Student: What are the two sequences?

Tutor: The target is a polyketide cyclase from Cellulomonadaceae: MATTTRAARTAVDITFTLDAAPERVFPLLCPVVEYDWIPDWRCTMVHSTSGVAELGCVFLREGETWITTRYEPPTRIDYAIFVPGGSVGMLEFTLTPVGAGTRVDLASTTTATRPGAPAHGTEQERRALWDLRRRQLEHYLRTGTMLPA

The starting binder is a nanobody, numbered sequentially rather than by an antibody scheme: QVQLQESGGGLVQAGGSLRLSCAASGRTSSIAEMGWFRQAPGKEREFVATILLRRPYTYYTDSVKGRFTISRDNAKNTVYLQMNSLKPDDTAVYYCAAYVFGSTDDDSYDDLLYWGQGTQVTVSS

The two are predicted to dock like this:
């Protein structure tokens, strides 16, 4: 008898504060602007009426298909992410002014869509990634340069 | 130190157009973003438009979308605001603003934002 494995799922909610106004933070969460602060980030815009980030734009990253599912600058940007191997991710950002800075709230969910599909990170791995991203954002906002890997 | 000089303001009839310019000087390589704010008599200064200098990104307040266009010429360290279909409600002093990257641990948000002296735009009916 074959053993059925339940689909893997990771869900995390993360909050941090950045020392820049939402108008400065928001574009850093948009496609192609990540080239300035995430090492080795590459993407290919497949569809965008404006040529840049917008609601419904589609881009490719490392074999993943990303769709912008919410686009409300400077406060909300959300993505659906389709990963080879049968998983779907949701990545949702909310930016709230706090004094002259920004509180970033993000929700990151990945669900395998088939039994036995590869897991896409534990909660601890997802939190570690976003701690690195926070440090990369802080460094870039302060210096205009990329934090080395 | 960044210095900003606006130009291009004036008096125009409703439905007309104006083009504002903002030339930056000083430590211009540290500028991340430039934009426009405006202040009508008796009102608080409000955001109008912004543009990143390193990547393609612009953002506009709702009341000017489709009528105003912000653009840049990085070789001249200058941004422009093309204002079309002007309305009397667009009457204000327009200020150029620049956000710069910090250079030390003691930088604050308020120390990273520079303003021009402003240029008057008056739209008559």
């Amino acid at each position: 008898m074959a053993t059925t494995t339940r689909a893997a799922r990771t869900a995390v909610d993360i909050t941090f504060t950045l020392d820049a106004a939402p108008e400065r933070v928001f574009p850093l969460l948009c496609p192609v602007v990540e080239y300035d602060w995430i090492p080795d980030w590459r993407c290919t815009m497949v569809h965008s009426t404006s040529g840049v980030a917008e609601l419904g734009c589609v881009f490719l990253r490392e074999g993943e298909t990303w769709i912008t599912t919410r686009y409300e600058p400077p406060t909300r940007i959300d993505y659906a992410i389709f990963v080879p191997g049968g998983s779907v991710g949701m990545l949702e950002f909310t930016l709230t002014p706090v004094g002259a800075g920004t509180r970033v709230d993000l929700a990151s969910t990945t669900t395998a869509t088939r039994p036995g599909a590869p897991a896409h990170g534990t909660e601890q791995e997802r939190r570690a990634l976003w701690d690195l991203r926070r440090r990369q954002l802080e460094h870039y906002l302060r210096t205009g340069t990329m934090l080395p890997a | 130190q960044v210095q900003l000089q606006e130009s291009g303001g004036g008096l125009v009839q409703a439905g007309g157009s104006l083009r504002l310019s903002c030339a930056a000087s000083g430590r211009t390589s540290s500028i991340a973003e430039m934009g426009w704010f405006r202040q009508a008599p008796g009102k608080e200064r409000e955001f109008v438009a912004t543009i990143l200098l390193r990547r393609p990104y612009t953002y506009y307040t709702d009341s000017v979308k489709g009528r105003f266009t912000i653009s840049r010429d990085n070789a001249k360290n200058t941004v422009y605001l093309q204002m079309n279909s002007l309305k009397p409600d667009d009457t204000a002093v327009y200020y150029c603003a620049a956000y710069v990257f910090g250079s030390t641990d003691d930088d604050s948000y308020d120390d990273l934002l520079y303003w021009g002296q402003g240029t008057q735009v008056t739209v008559s009916s």

All structures and binding effects here are computed, and none is measured.

Student: Where does the nanobody sit?

Tutor: Its CDR2 loop lies over target Phe26, Pro27 and Val33, with binder Arg55 forming a salt bridge to target Asp36. CDR3 reaches target Tyr140 to Gly144, around a helix end, and the loop residues Asp19, Ala20 and Ala100.

Student: What does E33W+F101L do to this starting design?

Tutor: The modelled interaction gets weaker, and no reliable pose emerges. Binder Glu33 in CDR1 only grazes target Glu23 and Arg24, while Phe101 in CDR3 rests on target Tyr140, Thr143 and Gly144. Tryptophan may crowd the first spot, or leucine may cover the second poorly.

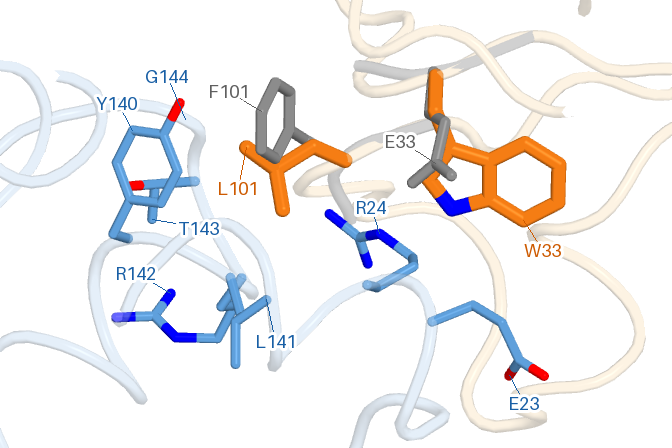
F101L+E33W overlaid on the earlier pose near target Arg24 and Tyr140, with old side chains gray, new ones orange and target residues blue. The close-ups each come from a single predicted structure, whose polar contacts are dashed; the discussion ignores those that don't recur across predictions.

Student: And Y109H?

Tutor: It is expected to help, and becomes the working design. Tyr109 in CDR3 hydrogen-bonds to the target Asp19 backbone and packs on Asp19, Ala20 and Ala100, whereas histidine just brushes Asp19. Elsewhere, binder Pro56 loses its packing on target Val52, but binder Glu33, Phe37 and Tyr57 gain target Arg24, Glu23 and Val33, respectively. Perhaps the smaller ring lets the nanobody settle differently.

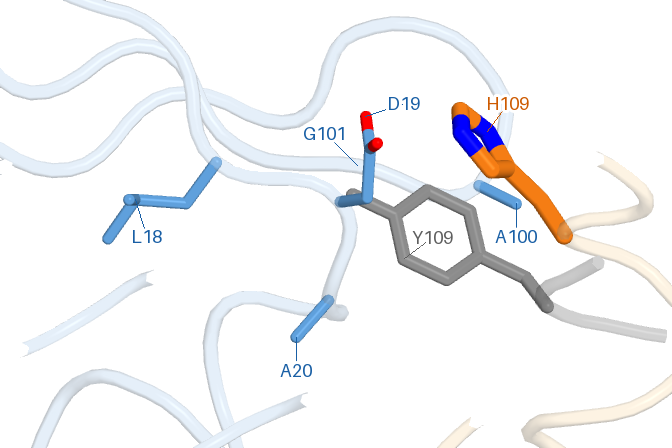
Y109H beside target Asp19, Ala20 and Ala100.

Student: How does L53W+T58S+H109L+D110S fare?

Tutor: The modelled interaction strengthens, so all four replacements stay. Binder Leu109 packs on target Asp19, Leu141 and Arg142, and Ser110 lightly touches target Asp19 and Ala100. In CDR2, Trp53 and Ser58 make no lasting contact, and binder Val100 loses a backbone hydrogen bond to target Arg24. Leucine's packing or removing an acid near target Asp19 could contribute, but neither is isolated.

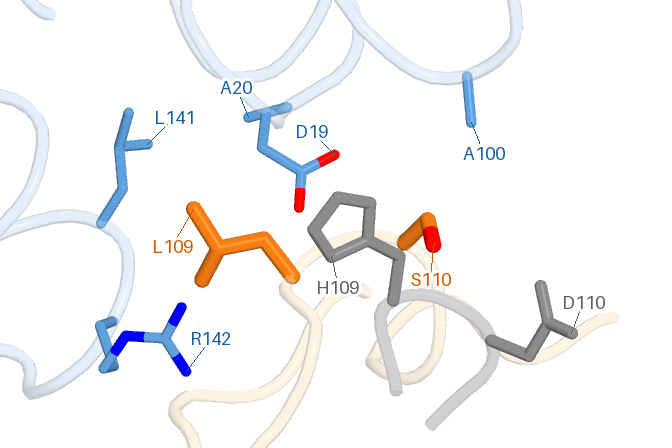
H109L+D110S near target Asp19, Leu141 and Arg142, with the old binder overlaid on the new pose.

Student: What about Y59F+G102P+D105A?

Tutor: This variant is predicted to help and becomes the working design. Phe59 in CDR2 gives up tyrosine's hydrogen bond to the target Glu23 backbone and its contact with Pro74, but packs on Glu23, Phe26, Pro27 and Pro73, a largely nonpolar patch. Binder Pro102 trades glycine's backbone hydrogen bond with target Arg142 for packing, and may stiffen CDR3. Binder position 105 only skims that arginine, before and after. The credit can't be divided.

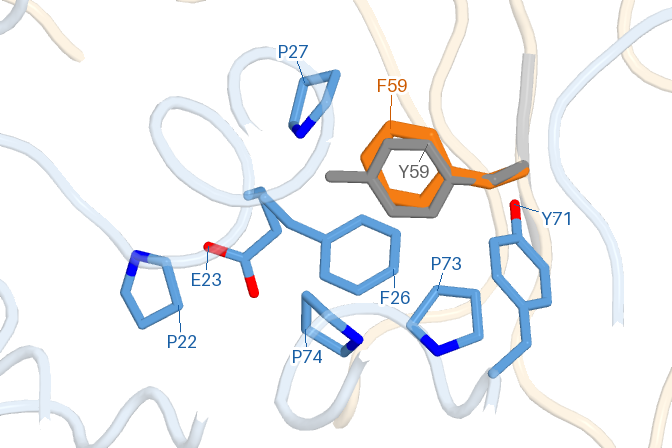
Y59F among target Glu23, Phe26, Pro27 and Pro73.

Student: What happens with F101Y+P102G+A105D+S110D?

Tutor: The modelled interaction weakens, so the working design stands. Binder Tyr101 hydrogen-bonds to target Tyr140 in place of packing on it. Gly102 regains the backbone bond with target Arg142, Asp105 forms a salt bridge to that arginine, and Asp110 still barely reaches target Ala100. Polar groups must shed water to pair up, which may cancel what these bonds offer.

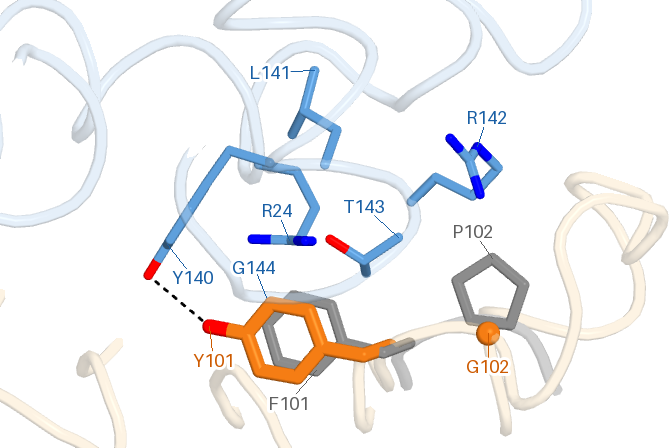
F101Y+P102G near target Tyr140, Arg142 and Gly144.

Student: And F101Y+P102V+S110P?

Tutor: It is expected to hurt badly. Binder Tyr101 again hydrogen-bonds to target Tyr140, Val102 both bonds to and packs on target Arg142, and Pro110 has no steady partner. Farther away, binder Tyr57 gains a backbone partner in target Pro31 but loses Pro27 and Tyr71, and binder Phe59 loses target Glu23. The CDR3 changes seem to disturb how CDR2 sits.

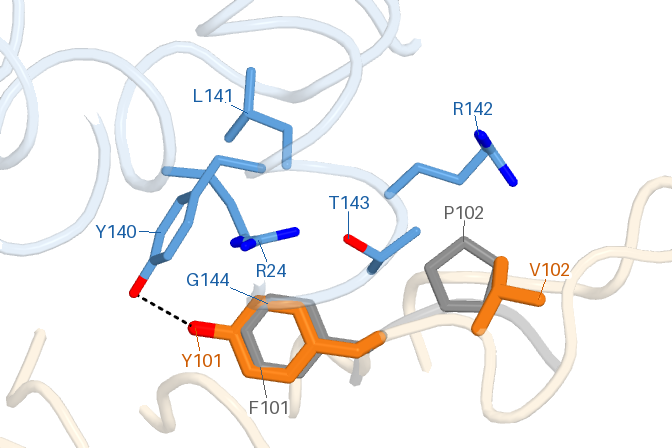
F101Y+P102V near target Tyr140, Arg142 and Thr143.

Student: What comes of A32Y+S58R+P102A+L109S?

Tutor: A much weaker modelled interaction, with no dependable pose. Binder Ala32 and Ser58, at the fringe by target Arg24 and Val52, become bulky. Meanwhile the side chains that pack on target Arg142 (binder Pro102) and on Asp19 and Ala20 (binder Leu109) shrink. Crowding or lost packing could be responsible.

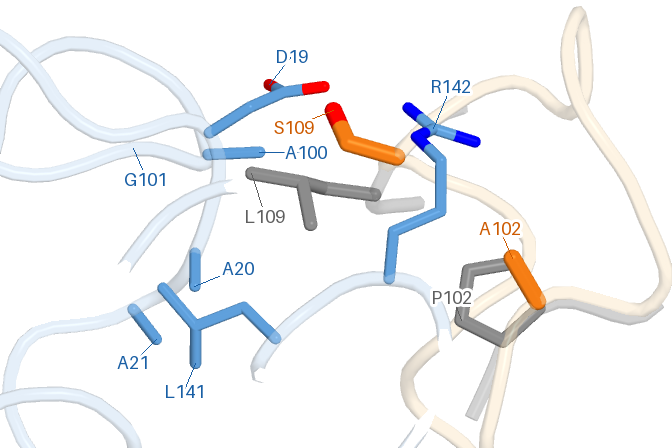
L109S+P102A overlaid on the earlier pose near target Asp19, Ala20 and Arg142.

Student: What does V100G do alone?

Tutor: It is predicted to hurt greatly. Neither valine nor glycine at this CDR3 position holds a steady target contact, yet binder Arg55 loses target Val33, and binder Tyr57 loses target Pro27 and Tyr71. Valine probably supports a loop shape that flexible glycine cannot maintain.

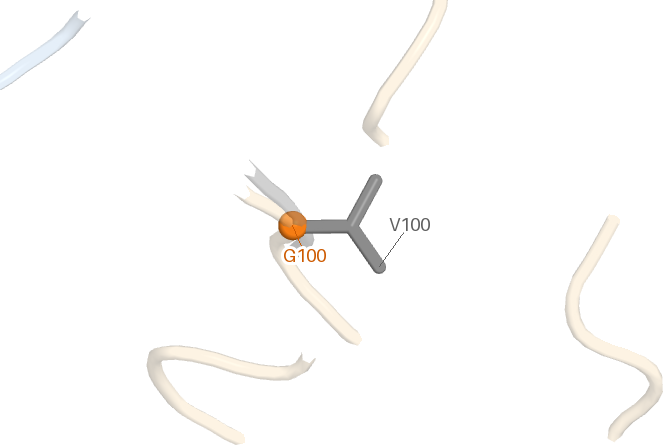
V100G, with no target residue close enough to be drawn.

Student: How about A32M+R55S?

Tutor: The modelled interaction gets far weaker, and the pose becomes uncertain. Serine is too short and uncharged to reproduce binder Arg55's packing on target Val33 and salt bridge to Asp36. Methionine also adds bulk near target Arg24, so either replacement may matter.

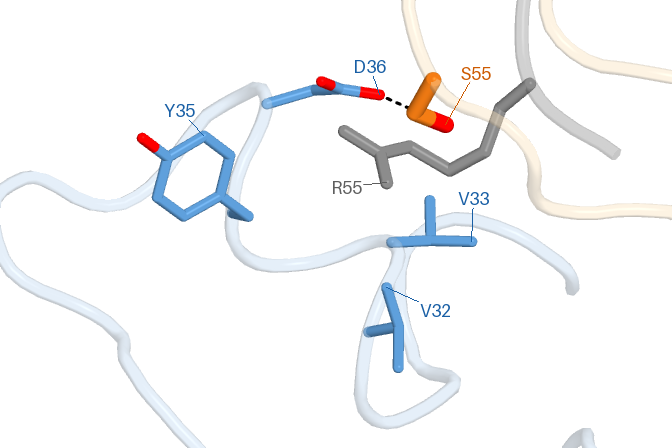
R55S near target Val33, Tyr35 and Asp36.

Student: And T50S+R55L+F101Y+A105S?

Tutor: This is expected to hurt heavily, leaving no trustworthy pose. Leucine at binder position 55 offers nonpolar surface but no charge for target Asp36. Tyr101 adds a hydroxyl near target Tyr140, and the serines replace binder residues that hardly touch target Glu23 and Arg142. The salt bridge is one suspect among several.

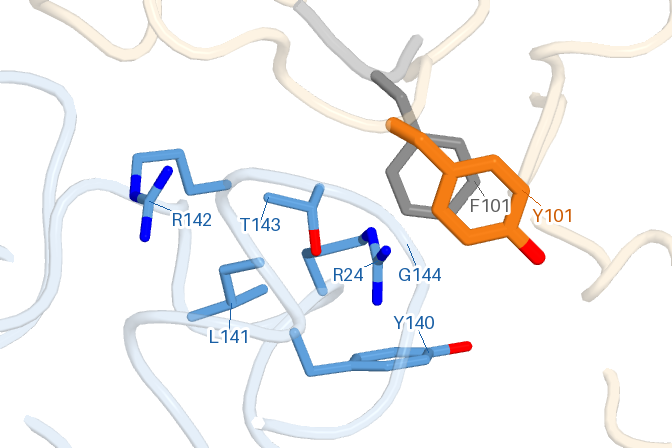
F101Y beside target Tyr140, Thr143 and Gly144.

Student: What about P56F+Y57H+Y99R+L109A?

Tutor: The modelled interaction weakens sharply, without a settled pose. In the working design, binder Tyr57 packs on target Pro27, Cys30, Val33 and Val52 and hydrogen-bonds to Tyr71; histidine is smaller and more polar. Binder Tyr99 bonds to target Glu23 and packs on Arg24, which an arginine might repel. Phe56 adds bulk near target Val52, and Ala109 offers less to target Asp19 and Ala20.

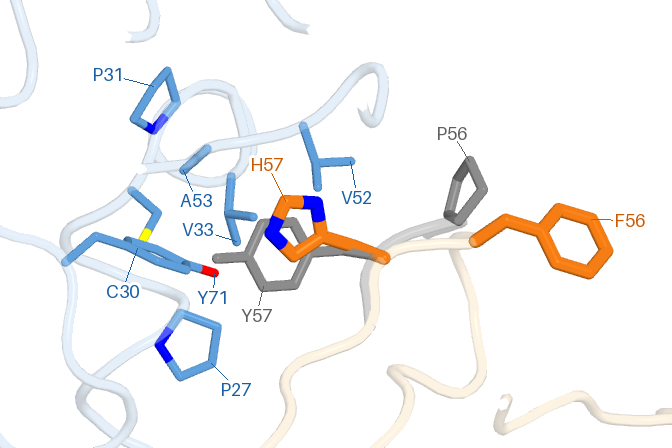
Y57H+P56F overlaid on the earlier pose near target Pro27, Val33, Val52 and Tyr71.

Student: How does L109I compare?

Tutor: The modelled interaction is essentially unchanged, and leucine stays. Isoleucine still packs on target Asp19 and swaps Ala20 for Ala100, suggesting that this spot accepts either branched shape.

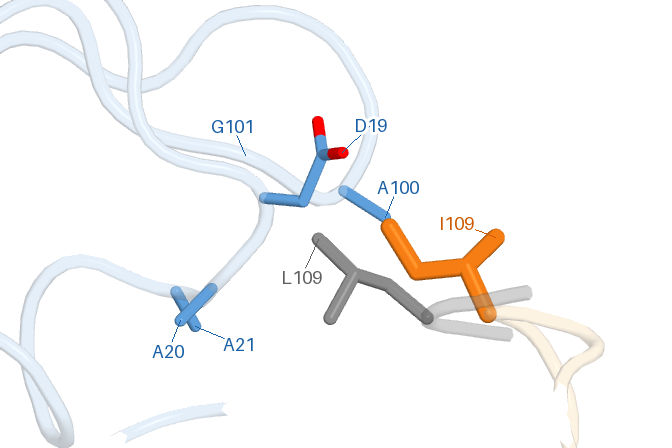
L109I beside target Asp19, Ala20 and Ala100.

Student: And Y57F+T104S?

Tutor: The pair is expected to help and joins the working design. Binder Phe57 loses the hydrogen bond to target Tyr71, keeps Pro27, Cys30, Val33 and Val52, and adds Ala53. Binder position 104 has no stable contact either way. A plain ring plausibly suits this hydrophobic patch, though the serine could contribute indirectly.

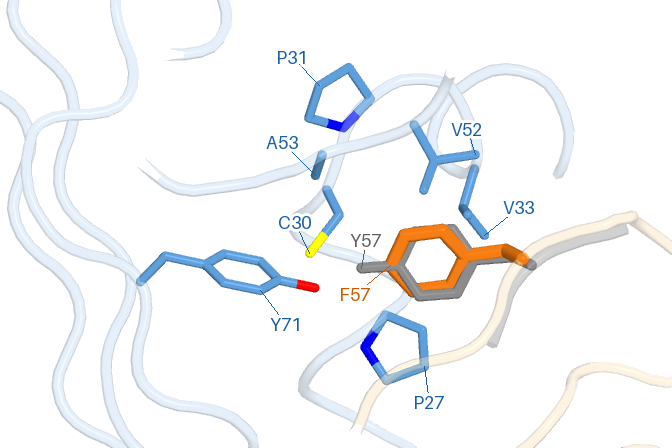
Y57F among target Pro27, Cys30, Val33, Val52 and Ala53.

Student: What does A32N+E33Q+L109Y do?

Tutor: It weakens the modelled interaction. Binder Asn32 grazes target Arg24 and Tyr140, Gln33 trades packing on Arg24 for a hydrogen bond to the target Glu23 backbone, and Tyr109 packs on target Asp19 and Ala20 instead of Asp19 and Ala100. Binder Phe59 and Pro102 gain target Pro74 and Thr143, but binder Arg54 loses its bond to the target Gly144 backbone. That loss, or removing a negative charge near Arg24, may outweigh the gains.

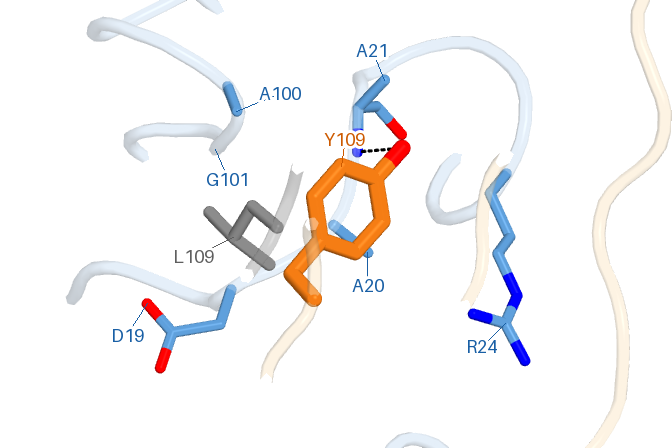
L109Y beside target Asp19, Ala20 and Ala100.

Student: What about R55D alone?

Tutor: The predicted interaction is far weaker, with no reliable pose. Binder Arg55 lies along target Val33 and Tyr35 and pairs with Asp36. Aspartate is shorter and presumably repels that acid. This single replacement shows that the position matters, consistent with the serine and leucine variants.

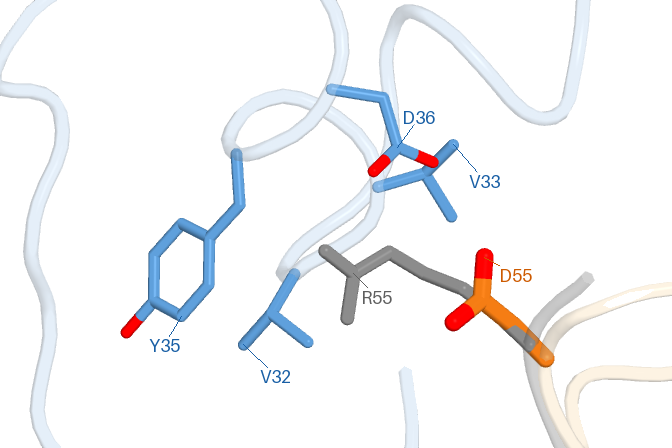
R55D overlaid on the earlier pose near target Val33, Tyr35 and Asp36.

Student: And P56V+F101I+P102S+L109W?

Tutor: It is expected to hurt severely, and no clear pose forms. The binder loses the ring on target Tyr140 and Gly144, along with two prolines that may shape its loops, one near target Val52 and one against Arg142. Tryptophan might also crowd target Asp19 and Ala100.

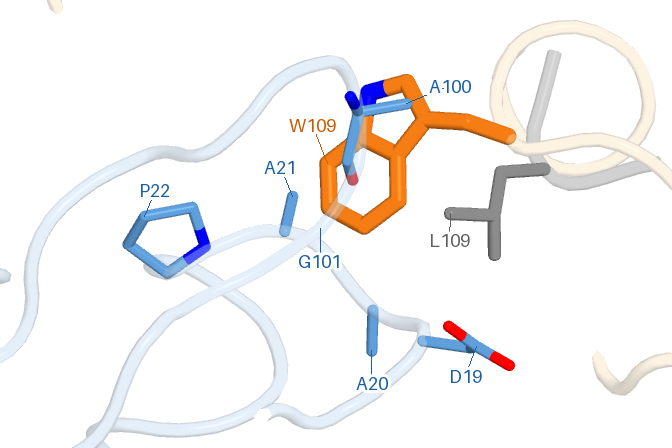
L109W overlaid on the earlier pose near target Asp19, Ala20 and Ala100.

Student: How does F57V+F101Y+P102E fare?

Tutor: The modelled interaction drops steeply, and the pose is unresolved. Valine probably cannot span the target patch from Pro27 to Ala53 as binder Phe57 does. Tyr101 brings a hydroxyl toward target Tyr140, and although Glu102 could in principle pair with target Arg142, it removes proline's rigidity.

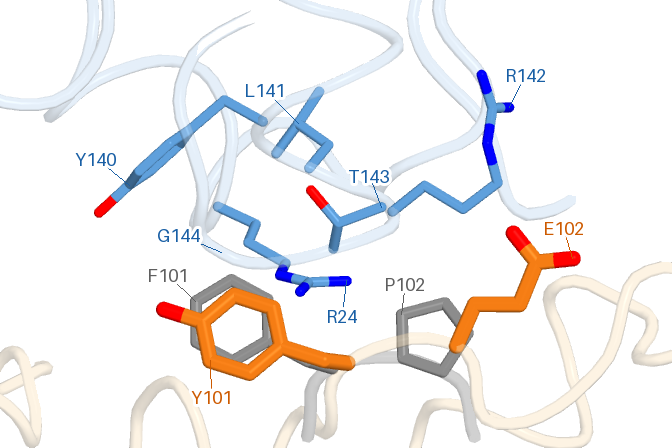
F101Y+P102E near target Tyr140, Arg142 and Gly144.

Student: What about F57G+F101L?

Tutor: A large loss is predicted, again without a dependable pose. Glycine leaves no side chain for the target patch around Pro27 and Val33, and leucine replaces the flat ring on target Tyr140 and Gly144. Their separate costs are unknown.

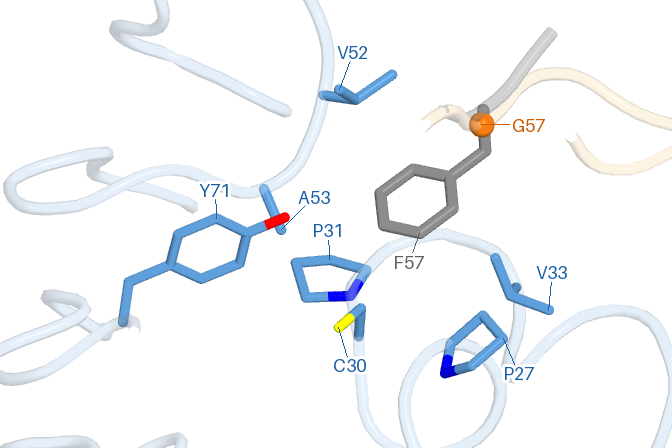
F57G overlaid on the earlier pose near target Pro27, Cys30, Val33 and Val52.

Student: Which design comes out best overall?

Tutor: The one carrying L53W+Y57F+T58S+Y59F+G102P+T104S+D105A+Y109L+D110S. Its modelled interaction is far stronger than the start's, and its interface is confidently predicted: QVQLQESGGGLVQAGGSLRLSCAASGRTSSIAEMGWFRQAPGKEREFVATILWRRPFSFYTDSVKGRFTISRDNAKNTVYLQMNSLKPDDTAVYYCAAYVFPSSADDSLSDLLYWGQGTQVTVSS

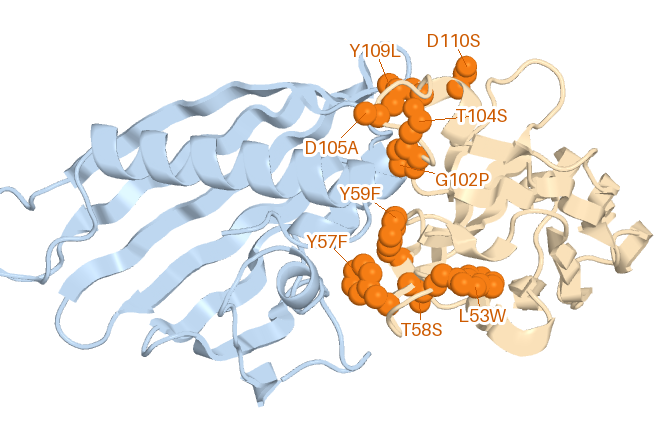
The whole final complex, with the target pale blue, the binder pale orange and side chains that differ from the start as orange spheres.

Student: So what does this target want from a binder?

Tutor: The predictions favor a long, positive side chain at binder position 55 for target Asp36, and phenylalanines at 57 and 59 over the nonpolar surface around target Pro27. In CDR3 they favor Phe101 against target Tyr140, Pro102 against target Arg142, leucine or isoleucine at 109 by target Asp19, and Val100 as likely loop support. The best design also keeps binder Glu33 and Tyr99 at target Arg24, Leu52 on target Pro27 and Val33, and Arg54 bonded to the target Gly144 backbone.

The clearest things to avoid are an acid at binder position 55 and glycine at 100. Variants that shrink the ring at 57, replace Phe101 or enlarge Ala32 also do worse in the predictions, though always alongside other replacements. Extra hydrogen bonds or salt bridges do not by themselves ensure stronger predicted binding.